# Reshaping an antibody against a ZZ-type domain protein

The surface this antibody covers is a helix, the loop that follows it and a nearby cysteine-bearing turn, where acidic side chains lie among alanines and leucines. It belongs to a ZZ-type domain-containing protein from Xanthomonadaceae.

Target sequence: MRHAQVPVFPCDICGTRCKAGAGVHGFQRIPGYDLIVCRNCFQTNHDGWAPMHEEAFENHLALKDIRLPARNAQGWYPREP

Starting antibody Fv: VH: QVQLVQSGAEVKKPGSSVKVSCKASGGSIRNLIISWVRQAPGQGLEWMGWILPVKGAANYAQKFQGRVIITADESSNTAYMELNSLKSEDTAVYYCAKQLVVYIGDDDGYYTFILNIWGQGTMVTVSS VL: DIVLTQTPLSLPVSLGDQASISCRSSQSLQDSKENSRLHWYLQKPGQSPKLLIYKLSERASGVPDRFSGSGSGTDFTLKISRVEAEDLGVYFCSQSERDGRLTFGAGTKLELK

Modelled complex:
């Protein structure tokens, strides 16, 4: 049974609705970017944010006034700062 | 690659409201910043506000604060601009545009915004 | 709030002329590394505006090299080295604040004499 009044948050990258306390369907915080992402986005982007997600990532950081990180060796923004 | 197509022209009476739509194709609006800009006949461009749909966050120009409401419906991939309490001086072409962040350096934290893709515009005429 | 003042408001030209359009900001648009966040848009007759030049001097895709942007601090210039018929229209300078607010100059109409 789900907890009563479970908060729901859209994933900051893909927009999937995430439920607090929903196990594998919950969310993951990335505090250095002030990001809340679904677990699928967290797991599948372990080696950096894929190019299809770059605009979403850049828009989020700019509007949060968070410094854009250097790209990793693969040329992608790292998942964590 | 994203294209923006706006709703058709409207004729409105003073005191009424108008809601202009901006439908995106070729990509989701969810994580895009969508701005609204208007242009009165023979006049310049006037920024009205933006929305980032995934956050539900909007920012409005002071001139329009309290009269404009910018929203998005992610299921229809459409942004909306509603302008209330219409006056004859609100007669204008209303544009939606994709707002893009551009960075000046990799680690500087300096950035600016441009409008790189524009809708075709929607003429709104306010007359008695 | 930053005000952008364009001069002239109307610029009559002959085809083949060099054209020069000025934009002045009420505050510096230069960052700490001497870059400028000043952009230019062109609106051809009957069309939506289109990005022409961004970050002072970077030409948007498909913009020919007869267009150049320059300036620093509060004073900026768009130059067209040889005006062609397709260049006619209204030119707007623009800037943005860090929270995504945009402002535009009043526009300069480039038109035939």
């Amino acid at each position: 049974m789900r907890h009563a009044q479970v908060p729901v948050f859209p994933c900051d990258i893909c927009g999937t609705r995430c439920k607090a306390g929903a196990g594998v369907h919950g969310f993951q915080r990335i505090p250095g970017y002030d990001l809340i992402v679904c677990r699928n986005c967290f797991q599948t982007n372990h080696d950096g944010w894929a190019p299809m997600h770059e605009e979403a990532f850049e828009n989020h950081l700019a509007l949060k006034d968070i410094r854009l990180p250097a790209r990793n060796a693969q040329g992608w923004y790292p998942r964590e700062p | 690659q994203v294209q923006l197509v706006q709703s058709g022209a409207e004729v409105k009476k003073p005191g009424s409201s108008v809601k202009v739509s901006c439908k995106a194709s070729g990509g989701s609006i969810r994580n895009l910043i969508i701005s609204w800009v208007r242009q009165a006949p023979g006049q310049g461009l006037e920024w009205m506000g933006w929305i980032l749909p995934v956050k539900g966050a909007a920012n409005y120009a002071q001139k329009f604060q309290g009269r404009v409401i910018i929203t998005a419906d992610e299921s229809s991939n459409t942004a909306y601009m509603e302008l209330n309490s219409l006056k004859s001086e609100d007669t204008a072409v209303y544009y939606c545009a994709k707002q893009l962040v551009v960075y000046i350096g990799d680690d500087d934290g300096y950035y600016t915004f441009i409008l790189n893709i524009w809708g075709q515009g929607t003429m709104v005429t306010v007359s008695s | 709030d930053i005000v952008l003042t364009q001069t002239p408001l109307s610029l009559p030209v002959s085809l083949g002329d060099q054209a020069s359009i000025s934009c002045r900001s009420s505050q510096s648009l230069q960052d700490s590394k001497e870059n400028s966040r000043l952009h230019w848009y062109l609106q051809k007759p009957g069309q939506s505006p289109k990005l022409l030049i961004y970050k002072l001097s970077e030409r948007a895709s498909g913009v020919p090299d007869r267009f150049s942007g320059s300036g620093s601090g509060t004073d900026f210039t768009l130059k067209i080295s040889r005006v062609e018929a397709e260049d006619l229209g209204v030119y707007f300078c623009s800037q943005s604040e860090r929270d995504g607010r945009l402002t535009f100059g009043a526009g300069t109409k480039l038109e035939l004499k």

All structures and binding changes here are computed, not measured. H: and L: mark the antibody's heavy and light chains, each numbered sequentially, and residues without a prefix are the target's. Each variant is built on and compared with the current lead, the best design so far.

## What does H:Lys55Tyr do?

Predicted binding is weaker. In CDR-H2, H:Lys55 forms a salt bridge with Asp12 and a hydrogen bond with His60. Tyrosine lacks the charge for that bridge, a plausible cause, though the variant cannot be placed reliably on the target. The starting design stays.

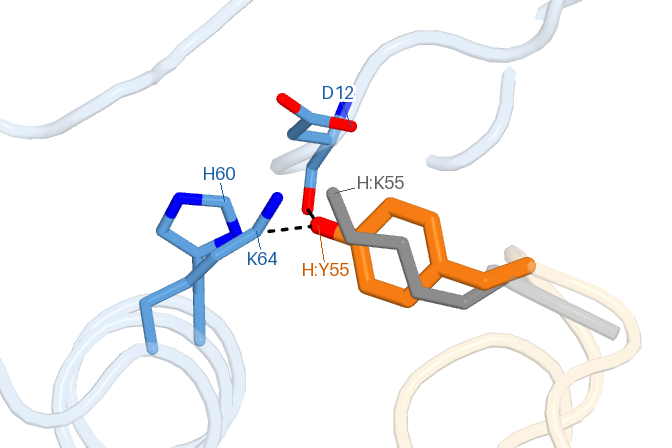
H:Lys55Tyr, with the old side chain gray, the new one orange, and target residues Asp12, His60 and Lys64 blue. In every panel, a dashed line is a polar contact in that particular model; the text follows the consensus of the predictions, so the two can differ.

## How do H:Asn31Pro and H:Tyr103Trp fare?

Predicted binding is much stronger, and this variant becomes the current lead. In CDR-H3, tryptophan keeps tyrosine's packing against Glu58 and Leu68, still hydrogen-bonds to Glu58, and adds Leu61 and Ala62. Its larger ring seems to suit this mostly nonpolar patch.

In CDR-H1, proline gives up a hydrogen bond to the Asp12 backbone but keeps the contacts with Ala56 and Asn59, and may stiffen the loop. Some packing on Gly15, Glu55 and Leu63 is lost elsewhere. The gain cannot be divided between the replacements.

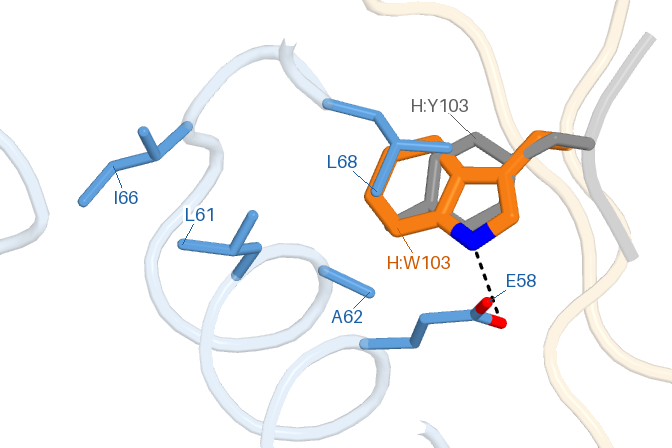
H:Tyr103Trp beside Glu58, Leu61, Ala62 and Leu68.

## What comes of H:Leu32Arg with L:Asp99Phe?

The pair is computed to be unfavorable and is dropped. Arginine in CDR-H1 adds a salt bridge to the existing packing on Glu55, and phenylalanine in CDR-L3 rests against Leu63, which aspartate only grazes. These apparent gains do not explain the result.

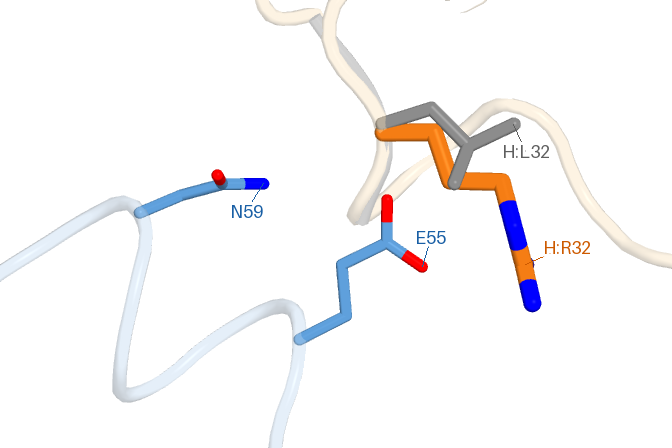
H:Leu32Arg near Glu55 and Asn59.

## What about H:Leu52Thr and H:Lys98Arg?

This variant is less likely to bind, by the model, so the current lead stands. Position H:52 in CDR-H2 remains marginal, and arginine at the base of CDR-H3 preserves lysine's salt bridge with Glu55. Packing grows around Leu63 and Asp12, but H:Leu32 leaves Glu55, which may contribute to the loss.

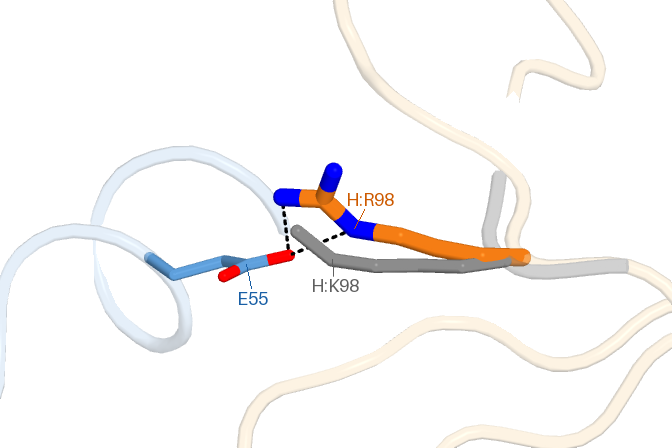
H:Lys98Arg next to Glu55.

## Does L:Asp99Asn matter?

Predicted binding is essentially unchanged, and aspartate stays. It only brushes Leu63, while asparagine makes no lasting contact, suggesting that this negative charge matters little.

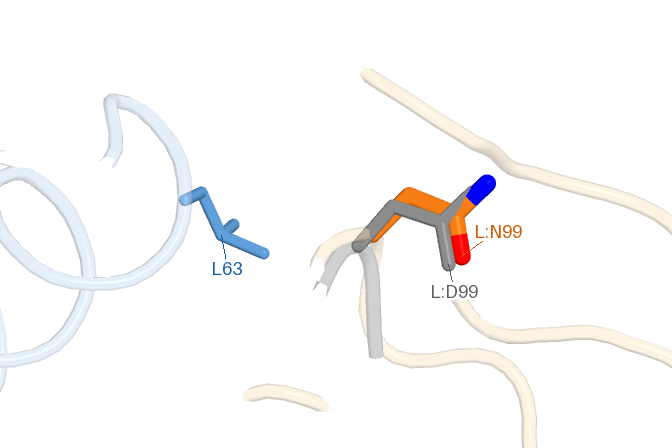
L:Asp99Asn with Leu63.

## What follows from L:Arg98Lys?

The replacement is predicted to stabilize the complex and joins the current lead. Both side chains reach from CDR-L3 to form a salt bridge with Asp65. Lysine's compact charged tip may fit more easily, but the contacts show no clear reason.

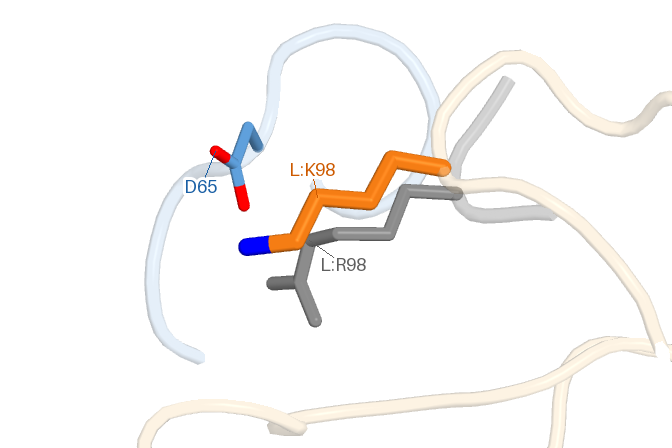
L:Arg98Lys beside Asp65.

## How do H:Trp50Leu and H:Val54Ile play out?

Predicted binding weakens, and neither CDR-H2 replacement is kept. Isoleucine extends valine's contact with Cys14 to Asp12, Ile13 and Gly15, but leucine loses tryptophan's packing on Leu63. H:Lys55 also comes near the like-charged Lys64, and H:Leu32 loses Glu55. Together these costs may outweigh the wider coverage of the turn.

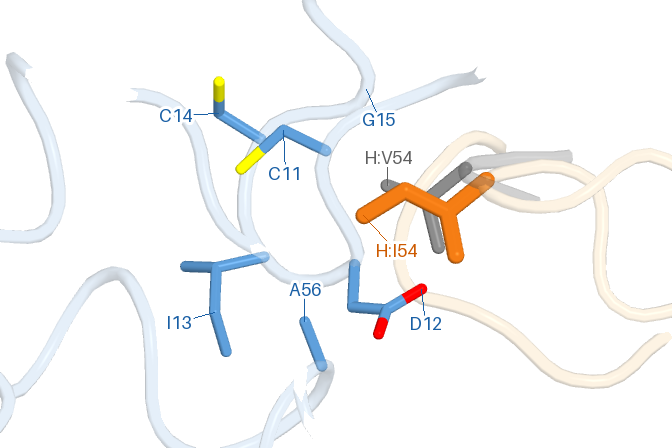
H:Val54Ile alongside Asp12, Ile13, Cys14 and Gly15.

## What happens with H:Leu52Asn and H:Tyr110Gln?

They are predicted to destabilize the complex and are set aside. Position H:52 skims the target before and after, and H:110 in CDR-H3 has no steady partner either way. The effect may be indirect, since H:Phe113 stops packing against Ala62.

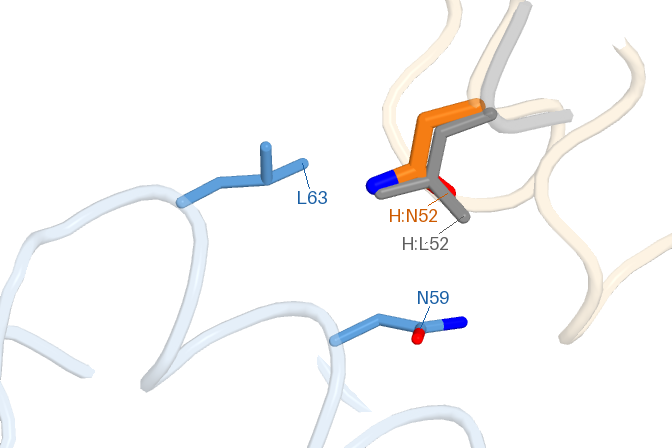
H:Leu52Asn near Asn59 and Leu63.

## What does H:Pro31Thr change?

Predicted binding is much weaker, so proline remains. Threonine makes the same contact with Ala56 and the same backbone hydrogen bond to Asn59. Elsewhere, H:Val54 loses Cys14 and H:Phe113 loses Ala62, while contacts appear at Gly15 and Leu63. Because proline restricts the backbone, its value may lie in holding a loop shape that seats the rest of the interface.

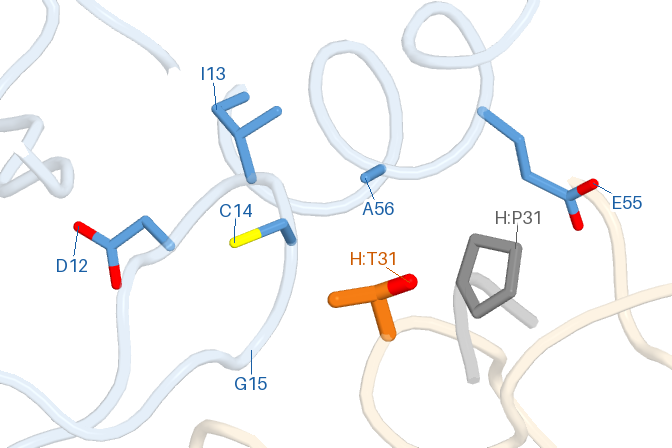
H:Pro31Thr with Asp12, Cys14, Glu55 and Ala56.

## Where do H:Asp106Asn and L:Asp99Lys lead?

The pair is computed to be about neutral and is not adopted. In CDR-H3, a glancing contact between H:106 and Arg67 becomes a backbone hydrogen bond. Position L:99 still only grazes Leu63 despite its reversed charge. Both sites appear peripheral.

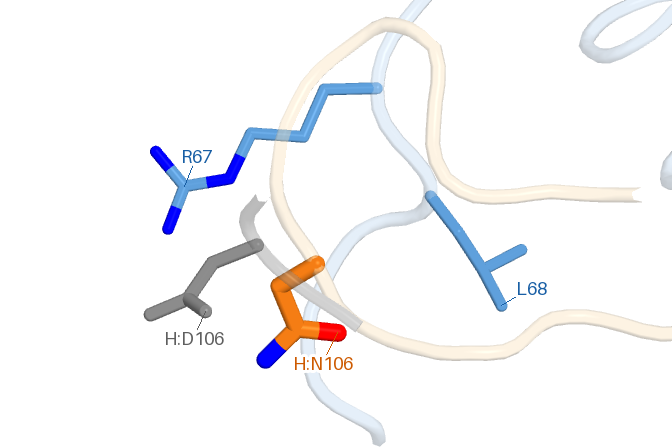
H:Asp106Asn beside Arg67 and Leu68.

## How does H:Trp103Arg fare?

By the model, the variant is less likely to bind, and tryptophan stays. Its ring covers Glu58, Leu61, Ala62 and Leu68, whereas arginine scarcely reaches Leu68 and forms no salt bridge with Glu58. H:Tyr111 picks up Leu68, apparently too little to replace that broad surface.

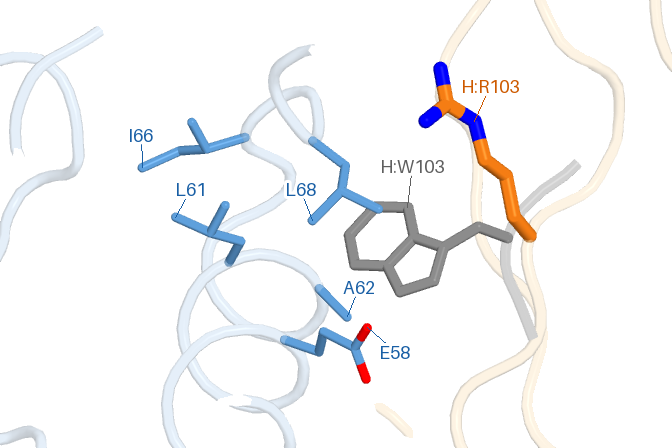
H:Trp103Arg among Glu58, Leu61, Ala62 and Leu68.

## What comes of H:Ile33Thr with H:Tyr111Gln?

The combination is computed to be strongly unfavorable and is dropped. In the current lead, H:Ile33 in CDR-H1 lies against Asn59, while H:Tyr111 in CDR-H3 contacts Ala62 and Asp65 and hydrogen-bonds to the Ala62 backbone. The variant has no trustworthy bound structure. More polar side chains may suit these sites poorly, but neither replacement can be singled out.

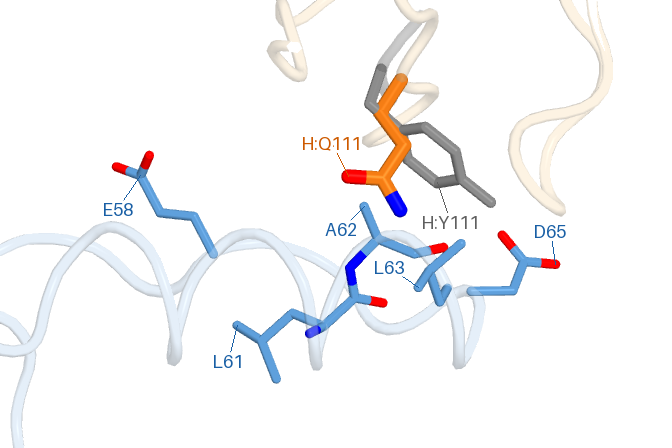
H:Tyr111Gln, laid onto the earlier design's pose, near Leu61, Ala62 and Asp65.

## What about H:Tyr110Arg and H:Tyr111Ala?

Predicted binding is stronger, and both enter the current lead. Alanine still touches Ala62 but gives up tyrosine's hydrogen bond and its contact with Asp65. Position H:110 remains without a stable partner. The contacts do not explain the gain, though reduced crowding or arginine's longer-range attraction to acidic residues could contribute.

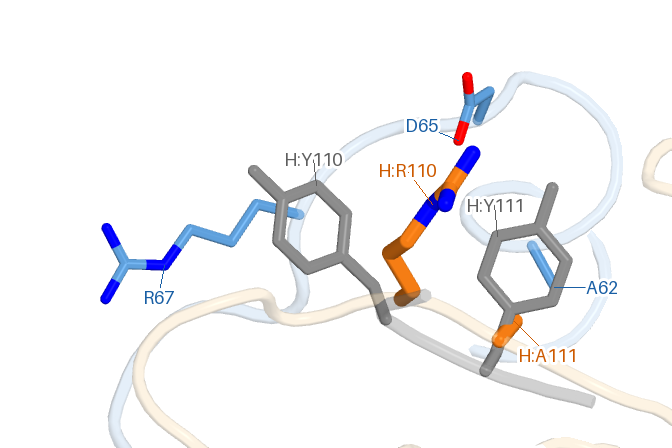
H:Tyr110Arg and H:Tyr111Ala with Ala62, Asp65 and Arg67.

## Do H:Arg30Ile and H:Asp107Gly make a difference?

The variant is about as likely to bind, by the model, so the current lead holds. In CDR-H1, isoleucine trades arginine's hydrogen bond to the Cys14 backbone for a faint touch, while H:Val54 gains Ile13, perhaps compensating. In CDR-H3, glycine brushes Arg67 just as aspartate does.

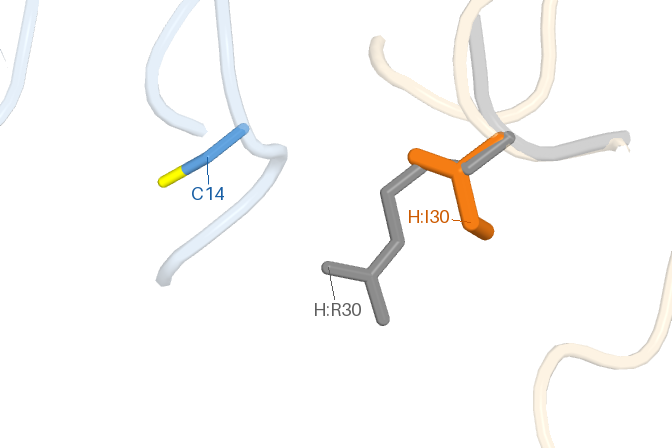
H:Arg30Ile next to Cys14.

## What follows from H:Lys55Leu and L:Ser96Ala?

They are predicted to destabilize the complex greatly, and neither is kept. Leucine rests against Asp12 but loses the salt bridge and the contacts with His60. H:Val101 also shifts from Glu58 to Asn59, and H:Asp107 gains a backbone hydrogen bond to Arg67. Since L:96 in CDR-L3 has no steady contact, and tyrosine at H:55 also weakens predicted binding, losing the lysine is the likelier cause.

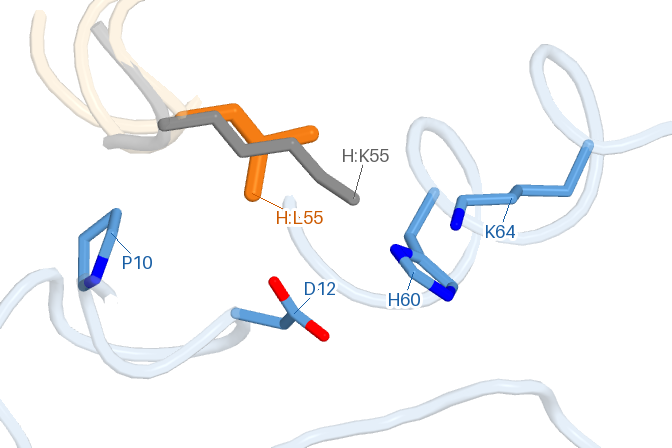
H:Lys55Leu near Pro10, Asp12, His60 and Lys64.

## How do H:Leu32Met and H:Asp106Asn play out?

Predicted binding stays about level, and the current lead is retained. Methionine sits more loosely on Glu55 than leucine does, and asparagine, like aspartate, only skims Arg67. New contacts from H:Pro31 to Glu55 and from H:Asp108 to Arg67 may offset the looser fit.

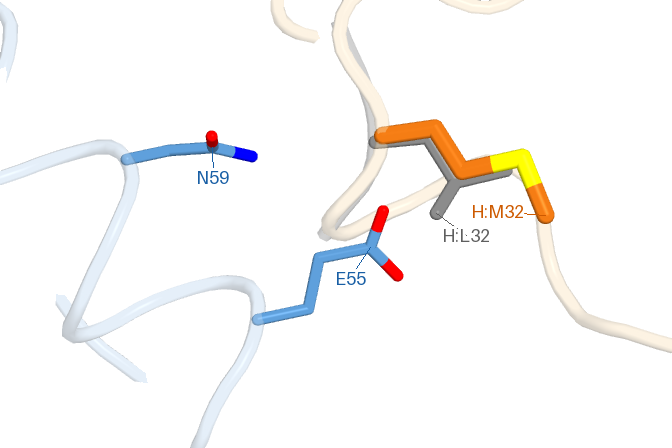
H:Leu32Met beside Glu55 and Asn59.

## The design with H:Asn31Pro, H:Tyr103Trp, H:Tyr110Arg, H:Tyr111Ala and L:Arg98Lys

The best design overall carries these five replacements, and its predicted binding is much stronger than the starting antibody's, with a confidently modelled interface.

Final sequence: VH: QVQLVQSGAEVKKPGSSVKVSCKASGGSIRPLIISWVRQAPGQGLEWMGWILPVKGAANYAQKFQGRVIITADESSNTAYMELNSLKSEDTAVYYCAKQLVVWIGDDDGRATFILNIWGQGTMVTVSS VL: DIVLTQTPLSLPVSLGDQASISCRSSQSLQDSKENSRLHWYLQKPGQSPKLLIYKLSERASGVPDRFSGSGSGTDFTLKISRVEAEDLGVYFCSQSEKDGRLTFGAGTKLELK

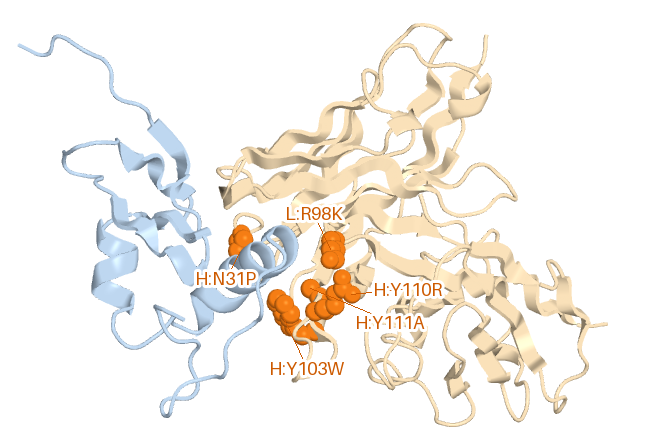
The whole final complex, with the target pale blue, the binder pale orange and the changed side chains as orange spheres.

## What this target wants from a binder

The predictions favor nonpolar coverage of the helix. A broad aromatic ring at H:103 spans Glu58, Leu61, Ala62 and Leu68, with H:Ile33, H:Trp50, H:Val101 and H:Phe113 covering the neighboring surface. Proline is preferred to threonine at H:31, and alanine suffices at H:111, at least alongside H:Arg110.

Around that core, the model favors lysines facing acidic residues: H:Lys55 with Asp12, L:Lys98 with Asp65 and, on less direct evidence, H:Lys98 with Glu55.

The predictions argue against uncharged replacements at H:55, arginine at H:103 and making H:33 and H:111 more polar together. Shrinking H:Trp50 is also suspect, though it is tested only in a pair. Extra contacts at edge positions such as L:99 and H:106 bring no predicted gain in these variants.